Substitutions in a nanobody against a DUF465 domain-containing protein

The starting design was a 113-residue nanobody modelled against the helices of a DUF465 domain-containing protein from Acidobacteriota. All structures and binding effects here are a model's predictions, presumably reasonable but never measured. Residues are numbered sequentially along each chain.

Target: MPESANGPDSGFRPLDKHAMDMSTADPVRDELLRTSQQFRDLVNQHAEHEKRLSELQHLSFPSDEEQNEETVLKRQKLAIKDEIYAMMHHAQAGH

Starting design: QVQLVESGGGLVQPGRSLRLSCAASGYTLRNGSLAWYRQAPGKQRELVASITSSGGTAYADSVKGRFTISRDNGKNTVYLQMNSLKPEDTAVYYCNVNHNGYWGQGTQVTVSS

Structure prediction before any mutation:
């Protein structure tokens, strides 16, 4: 008497964000993720900034301190993204 | 594990200066975005100063022109130079990497006559 598909599904994980990104996979990025700790650190920094920004952006009435933090983090996220792309361009240029 | 150790706090008179330091172990600060936050009793923790891995700085309005964040990647250390201290600057100061959830014990700064 198996419950076919109606119970809570702890074995399913929607990967919709990843699936949408996979349409334009970049082999240079994938290689850098495998081989460069510096690149992995930058990607992690970008992700941590996105996480904190999401928290701040869900606030209905942010304080002046929270608004200032959001402004700073947007600038920092852009700077980190620029560094990621610079590393990818250098790797692509062949040395 | 990343460990952050803040130092350099103390009791000082208004108008004086302090330099805070934060040493990291288990993480190379060169690639991190670094920040100082502070928390006074009964208040929300607030961002005081930040410096990106590319060197861009930003400051809370209440400290602009008085505080300077800097980094020394060779010593794996971040600094906060605090000039013209005011009683309103009294707080525990924390350094932070990548604005994440890792916090040390902080260092107490007390500005009082």
């Amino acid at each position: 008497m198996p419950e076919s598909a109606n119970g809570p599904d702890s074995g399913f994980r929607p990967l919709d964000k990843h699936a949408m990104d996979m349409s334009t996979a970049d082999p240079v990025r994938d290689e850098l993720l495998r081989t460069s700790q510096q690149f992995r650190d930058l990607v992690n920094q970008h992700a941590e900034h996105e996480k904190r920004l999401s928290e701040l952006q869900h606030l209905s009435f942010p304080s002046d301190e929270e608004q200032n933090e959001e402004t700073v983090l947007k600038r920092q996220k852009l700077a980190i993204k620029d560094e990621i792309y610079a590393m990818m361009h250098h790797a692509q240029a062949g040395h | 594990q990343v460990q952050l150790v803040e130092s350099g706090g103390g009791l000082v008179q208004p108008g004086r200066s302090l330099r805070l330091s934060c040493a990291a172990s288990g993480y190379t600060l060169r690639n991190g975005s670094l920040a100082w936050y502070r928390q006074a009793p009964g208040k929300q923790r607030e961002l005081v100063a930040s410096i990106t891995s590319s060197g861009g700085t930003a400051y809370a309005d209440s400290v602009k022109g008085r505080f300077t964040i800097s980094r020394d990647n060779g010593k794996n250390t971040v600094y906060l130079q605090m000039n013209s201290l005011k009683p309103e600057d009294t707080a525990v100061y924390y350094c932070n990497v990548n604005h994440n959830g890792y916090w040390g014990q902080g260092t107490q700064v007390t500005v009082s006559s």

The nanobody used its three binding loops and part of its framework. In CDR1, Asn31 and Ser33 made backbone hydrogen bonds with target Gln45. In CDR2, Ser50 and Thr52 lay against target Gln76, while His99 in CDR3 rested on target His49 and Leu73. Framework residues Tyr37, Gln44, Glu46 and Leu47 met an acidic stretch of the target comprising Glu65, Glu66 and Glu69.

Trial 1 changed asparagine 31 to serine in CDR1, and the predicted effect was strongly positive. Asn31 had leaned on target Gln38. Serine instead hydrogen-bonded to target Asp41, keeping the backbone bond to Gln45. A short hydroxyl side chain is a good partner for a carboxylate and may have let the loops settle differently, since binder Ser53 also gained a hydrogen bond to Gln45. This became the best design so far.

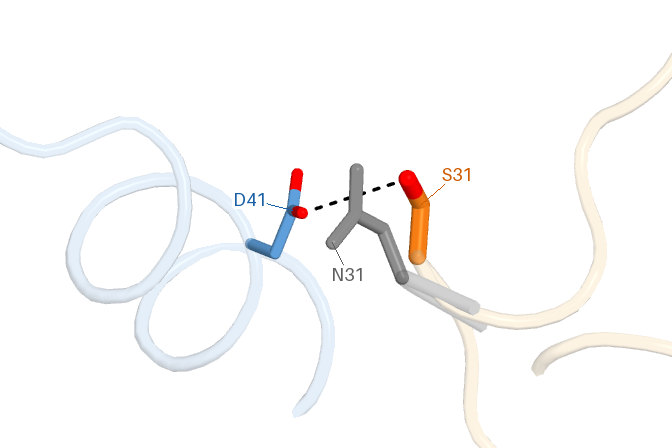
Asparagine 31 to serine near target Asp41, with the old binder overlaid on the new pose, the old side chain gray, the new one orange and target residues blue. Each close-up shows one of several predicted models, with close polar atoms joined by dashes; a bond that most other predictions lack is treated as absent in the text.

Trial 2 substituted serine 33 to valine, also in CDR1. Computed binding fell sharply. Ser33 had been hydrogen-bonding to target Gln45, which valine's side chain cannot do, and the model found no reliable placement for the variant.

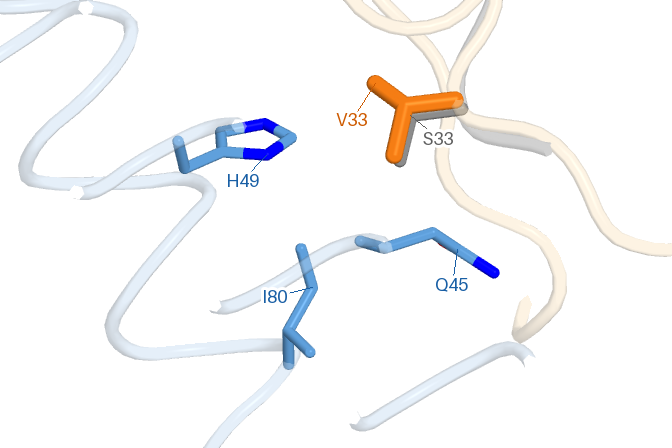
Serine 33 to valine, overlaid on the earlier pose, with target Gln45, His49 and Ile80.

Trial 3, serine 33 to glycine, left the nanobody much less likely to bind, by the model. The side chain that had bonded to target Gln45 was gone, and the docking became uncertain. Since glycine adds no bulk, crowding alone could not account for this position's sensitivity.

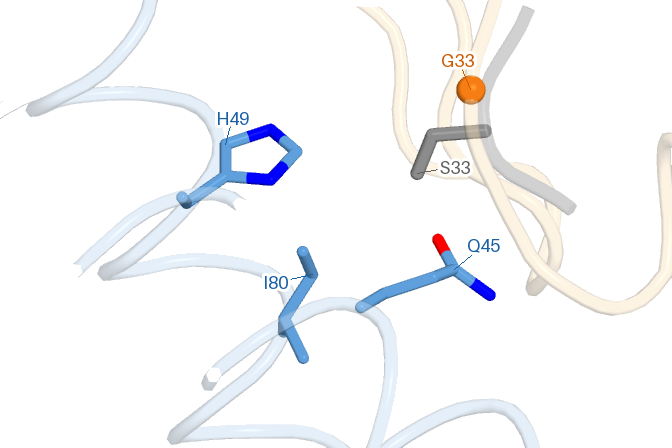
Serine 33 to glycine, with target Gln45, His49 and Ile80.

In trial 4, serine 33 to threonine was predicted to weaken binding greatly. Threonine kept the hydrogen bond to target Gln45, added a backbone bond to it and touched His49, so the contacts do not explain the loss. Perhaps the position needs both a hydroxyl and an unbranched shape, which only serine offered. Ser33 stayed.

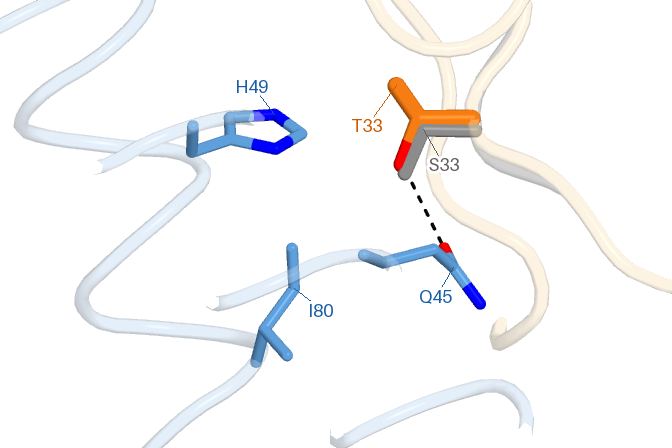
Serine 33 to threonine, with target Gln45, His49 and Ile80.

Trial 5 took histidine 99 to phenylalanine in CDR3, and computed binding went up. Histidine had hydrogen-bonded to target His49 and rested against it and Leu73. Phenylalanine gave up the bond but kept both packing partners and reached Arg52, suggesting that this patch suits a larger, nonpolar ring. Elsewhere, binder Asp61 gained a salt bridge with target Arg75, while binder Gln44 lost its hydrogen bond to Glu66. Phe99 joined Ser31 in the best design so far.

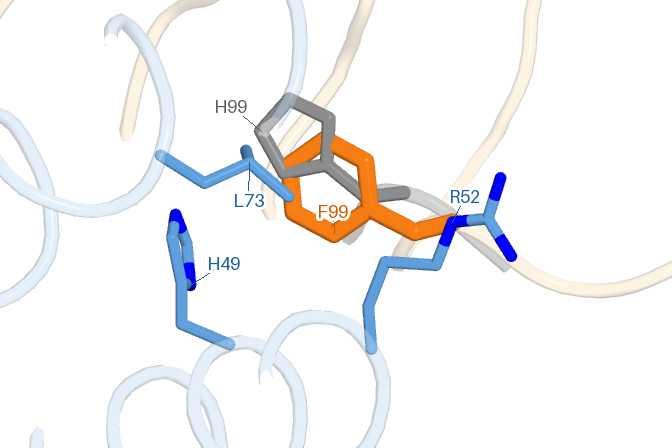
Histidine 99 to phenylalanine, with target His49, Arg52 and Leu73.

Trial 6 changed threonine 52 to arginine in CDR2, with a strongly negative predicted effect. Threonine had sat against target Ile80, whereas the variant had no dependable pose. A long, charged side chain probably fits poorly against that nonpolar helix surface.

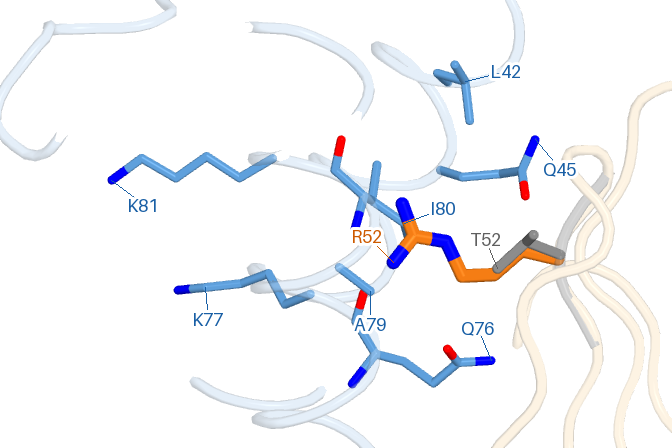
Threonine 52 to arginine, overlaid on the earlier pose, with target residues including Gln45, Gln76 and Ile80.

With serine 54 to tryptophan in trial 7, the model rated binding far less likely. This CDR2 serine had hydrogen-bonded to target Glu83. No convincing complex emerged with tryptophan, whose large ring may have been hard to accommodate there.

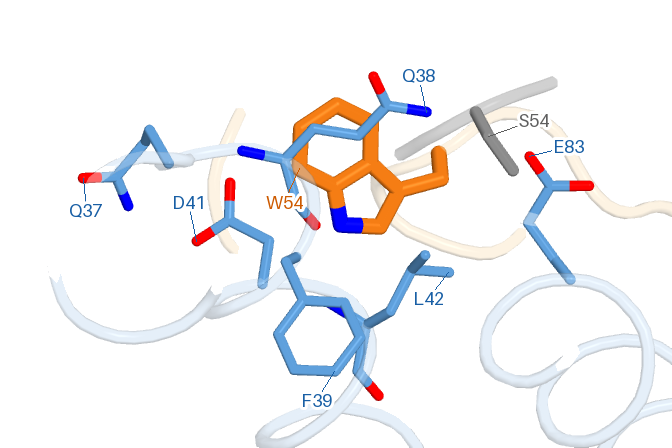
Serine 54 to tryptophan, with target residues including Gln38, Leu42 and Glu83.

Trial 8, isoleucine 51 to histidine in CDR2, sent computed binding steeply down. Ile51 had only grazed target Gln76, so lost contact hardly explains why the pose became uncertain. This residue usually points into a nanobody's core, and a polar ring may have unsettled the loop.

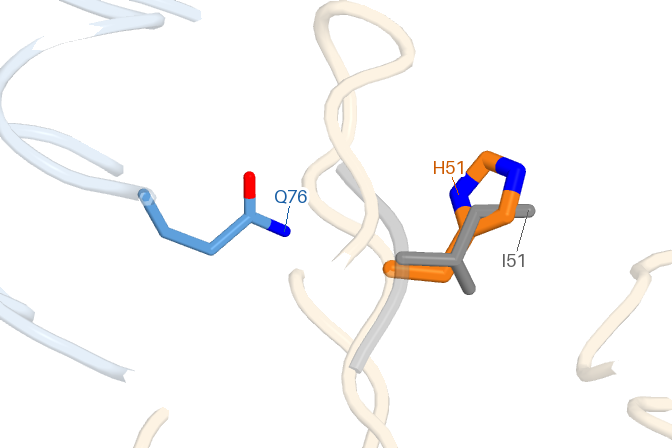
Isoleucine 51 to histidine, overlaid on the earlier pose, with target Gln76.

Trial 9 made the substitution serine 53 to threonine in CDR2, which was predicted to weaken binding severely. Ser53 had held target Gln45 through both backbone and side-chain hydrogen bonds, but the variant could not be placed with confidence. Threonine retains a hydroxyl, so its extra methyl group may have disturbed that geometry.

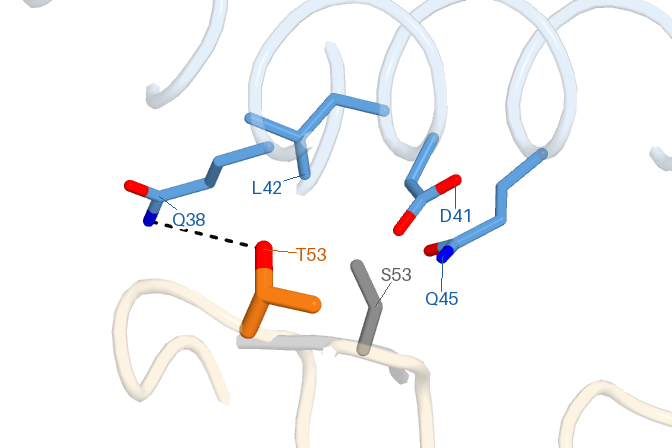
Serine 53 to threonine, with target Gln38, Asp41, Leu42 and Gln45.

For glycine 56 to glutamate in trial 10, the predicted effect was heavily negative. The backbone of this CDR2 glycine had hydrogen-bonded to target Gln76, and no trustworthy pose remained with glutamate. A side chain may have prevented that close approach, or its charge may have repelled target Glu83.

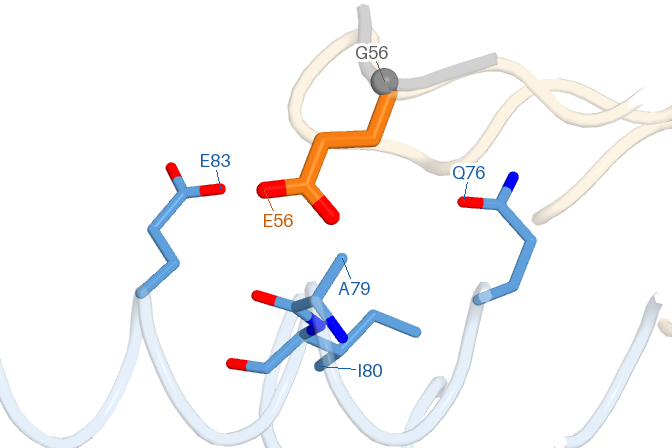
Glycine 56 to glutamate, overlaid on the earlier pose, with target Gln76, Ala79, Ile80 and Glu83.

Trial 11 changed serine 54 to tyrosine, and computed binding dropped a long way. Tyrosine carries a hydroxyl much farther from the backbone than the one that had bonded to target Glu83, and the model settled on no clear arrangement. Together with tryptophan, this suggested little room for an aromatic ring.

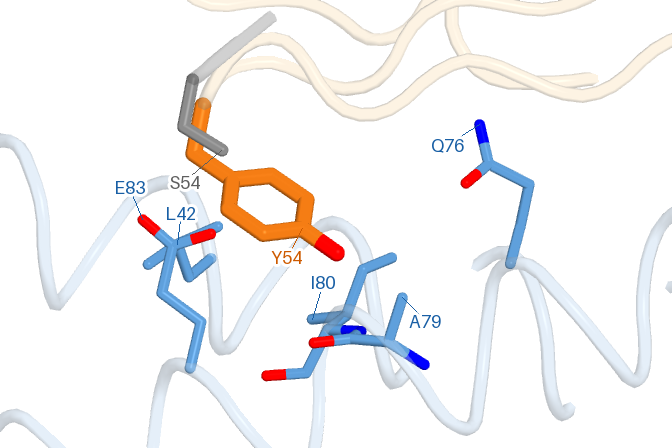
Serine 54 to tyrosine, overlaid on the earlier pose, with target residues including Leu42, Ile80 and Glu83.

Trial 12, asparagine 98 to leucine in CDR3, left predicted binding about the same. Asparagine had rested on target Glu48, while leucine only brushed Glu48, His49 and Leu73. Binder Phe99 picked up contact with Glu48 and binder Ala58 with Arg75, but binder Tyr37 lost its hold on Glu69 and Ser54 its bond to Glu83. These shifts may have cancelled out, and Asn98 was kept.

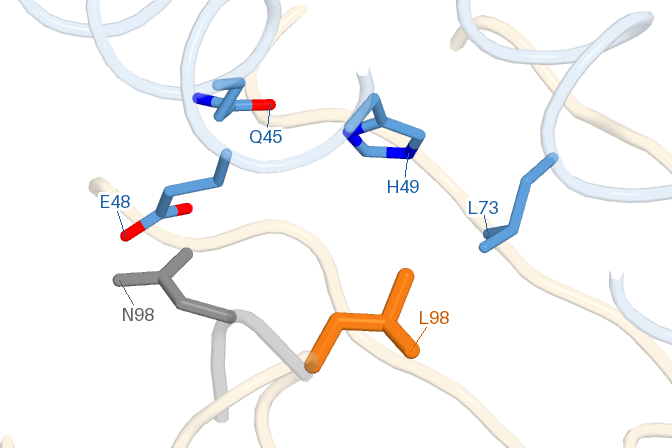
Asparagine 98 to leucine, with target Gln45, Glu48, His49 and Leu73.

Trial 13 substituted asparagine 98 to glutamate, making the design far less likely to bind, by the model. The resulting pose was unreliable. Since neutral leucine had been tolerated, repulsion from target Glu48, the asparagine's neighbour, was a plausible cause.

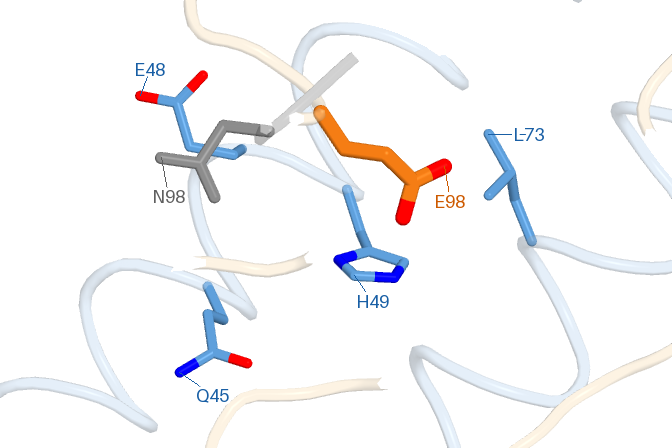
Asparagine 98 to glutamate, overlaid on the earlier pose, with target Gln45, Glu48, His49 and Leu73.

In trial 14, serine 31 to isoleucine was predicted to weaken binding substantially. Isoleucine could not replace the hydroxyl's bond to target Asp41, and the model lost confidence in the complex. With serine also ahead of asparagine, the position appeared to favor a very small polar side chain.

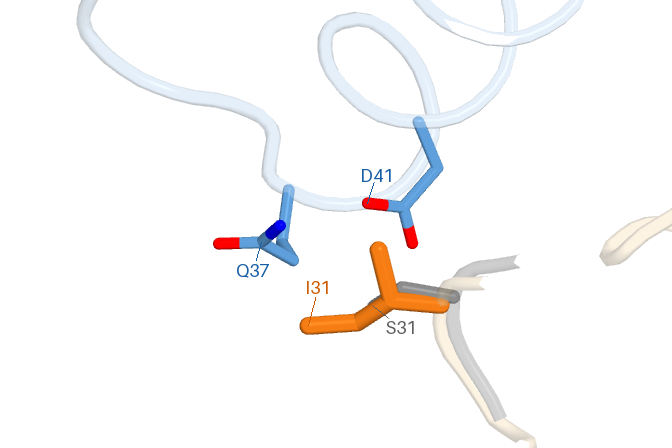
Serine 31 to isoleucine, overlaid on the earlier pose, with target Gln37 and Asp41.

Trial 15 took tyrosine 59 to lysine at the end of CDR2, and the predicted effect was sharply negative. Tyrosine had made only glancing contact with target Val72, which does not explain the variant's lack of a credible pose. The ring may have been supporting the nanobody's own structure.

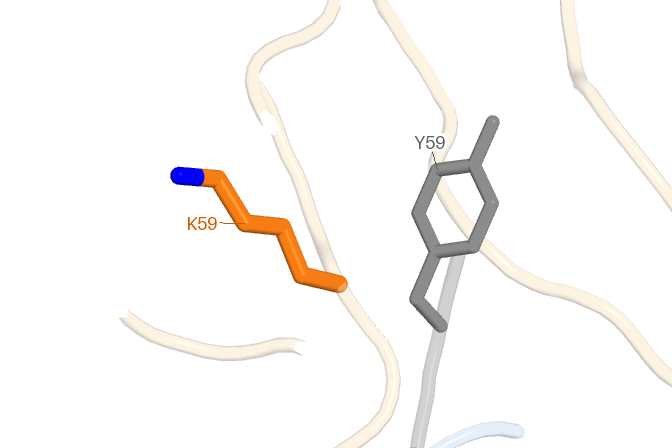
Tyrosine 59 to lysine, with no target residue close enough to be drawn.

Trial 16 changed glycine 32 to serine in CDR1, and this was predicted to strengthen binding. Both residues only skimmed target Gln45, so direct contacts leave the gain unexplained. Serine is less flexible than glycine and may have steadied the loop between binder Ser31 and Ser33. The substitution was kept.

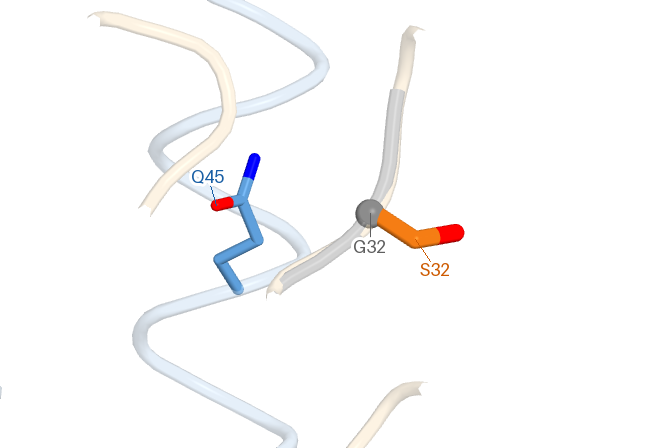
Glycine 32 to serine, with target Gln45.

The best design overall combined asparagine 31 to serine, histidine 99 to phenylalanine and glycine 32 to serine. It had a confidently modelled interface and was predicted to be far more likely to bind than the starting design.

Final design: QVQLVESGGGLVQPGRSLRLSCAASGYTLRSSSLAWYRQAPGKQRELVASITSSGGTAYADSVKGRFTISRDNGKNTVYLQMNSLKPEDTAVYYCNVNFNGYWGQGTQVTVSS

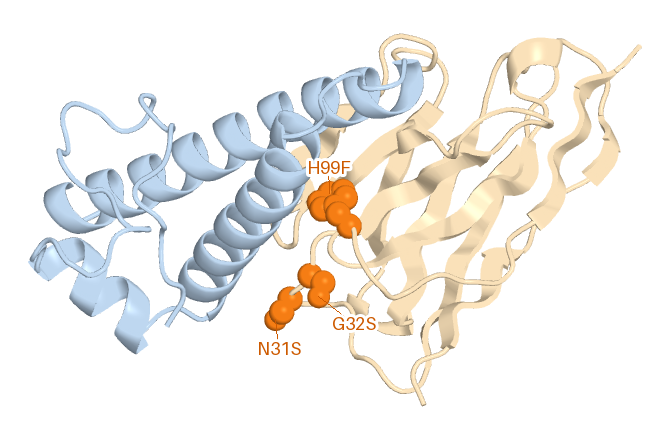
The final complex, with the target pale blue, the binder pale orange and the side chains that differ from the start as orange spheres.

Against this target, the predictions favor small hydroxyl side chains facing the polar helix surfaces: binder Ser31 for target Asp41, Ser33 and Ser53 for Gln45, and Ser54 for Glu83, with serine also preferred to glycine at 32. They favor a nonpolar aromatic ring at binder position 99 against target His49, Arg52 and Leu73, and a compact CDR2, with Thr52 on target Ile80 and the Gly56 backbone bonded to Gln76. The framework contacts of binder Tyr37 with target Glu69, Leu47 with Val72 and Asp61 with Arg75 complete the modelled interface, though those positions were never varied.

The predictions argue against branched side chains at binder positions 31, 33 and 53, even threonine at the latter two, and against glycine at 33. They also disfavor aromatic rings at 54, arginine at 52 and glutamate at 56 or 98, near the target's own acidic residues. Binder Ile51 and Tyr59 appear worth keeping despite how little they touch the target.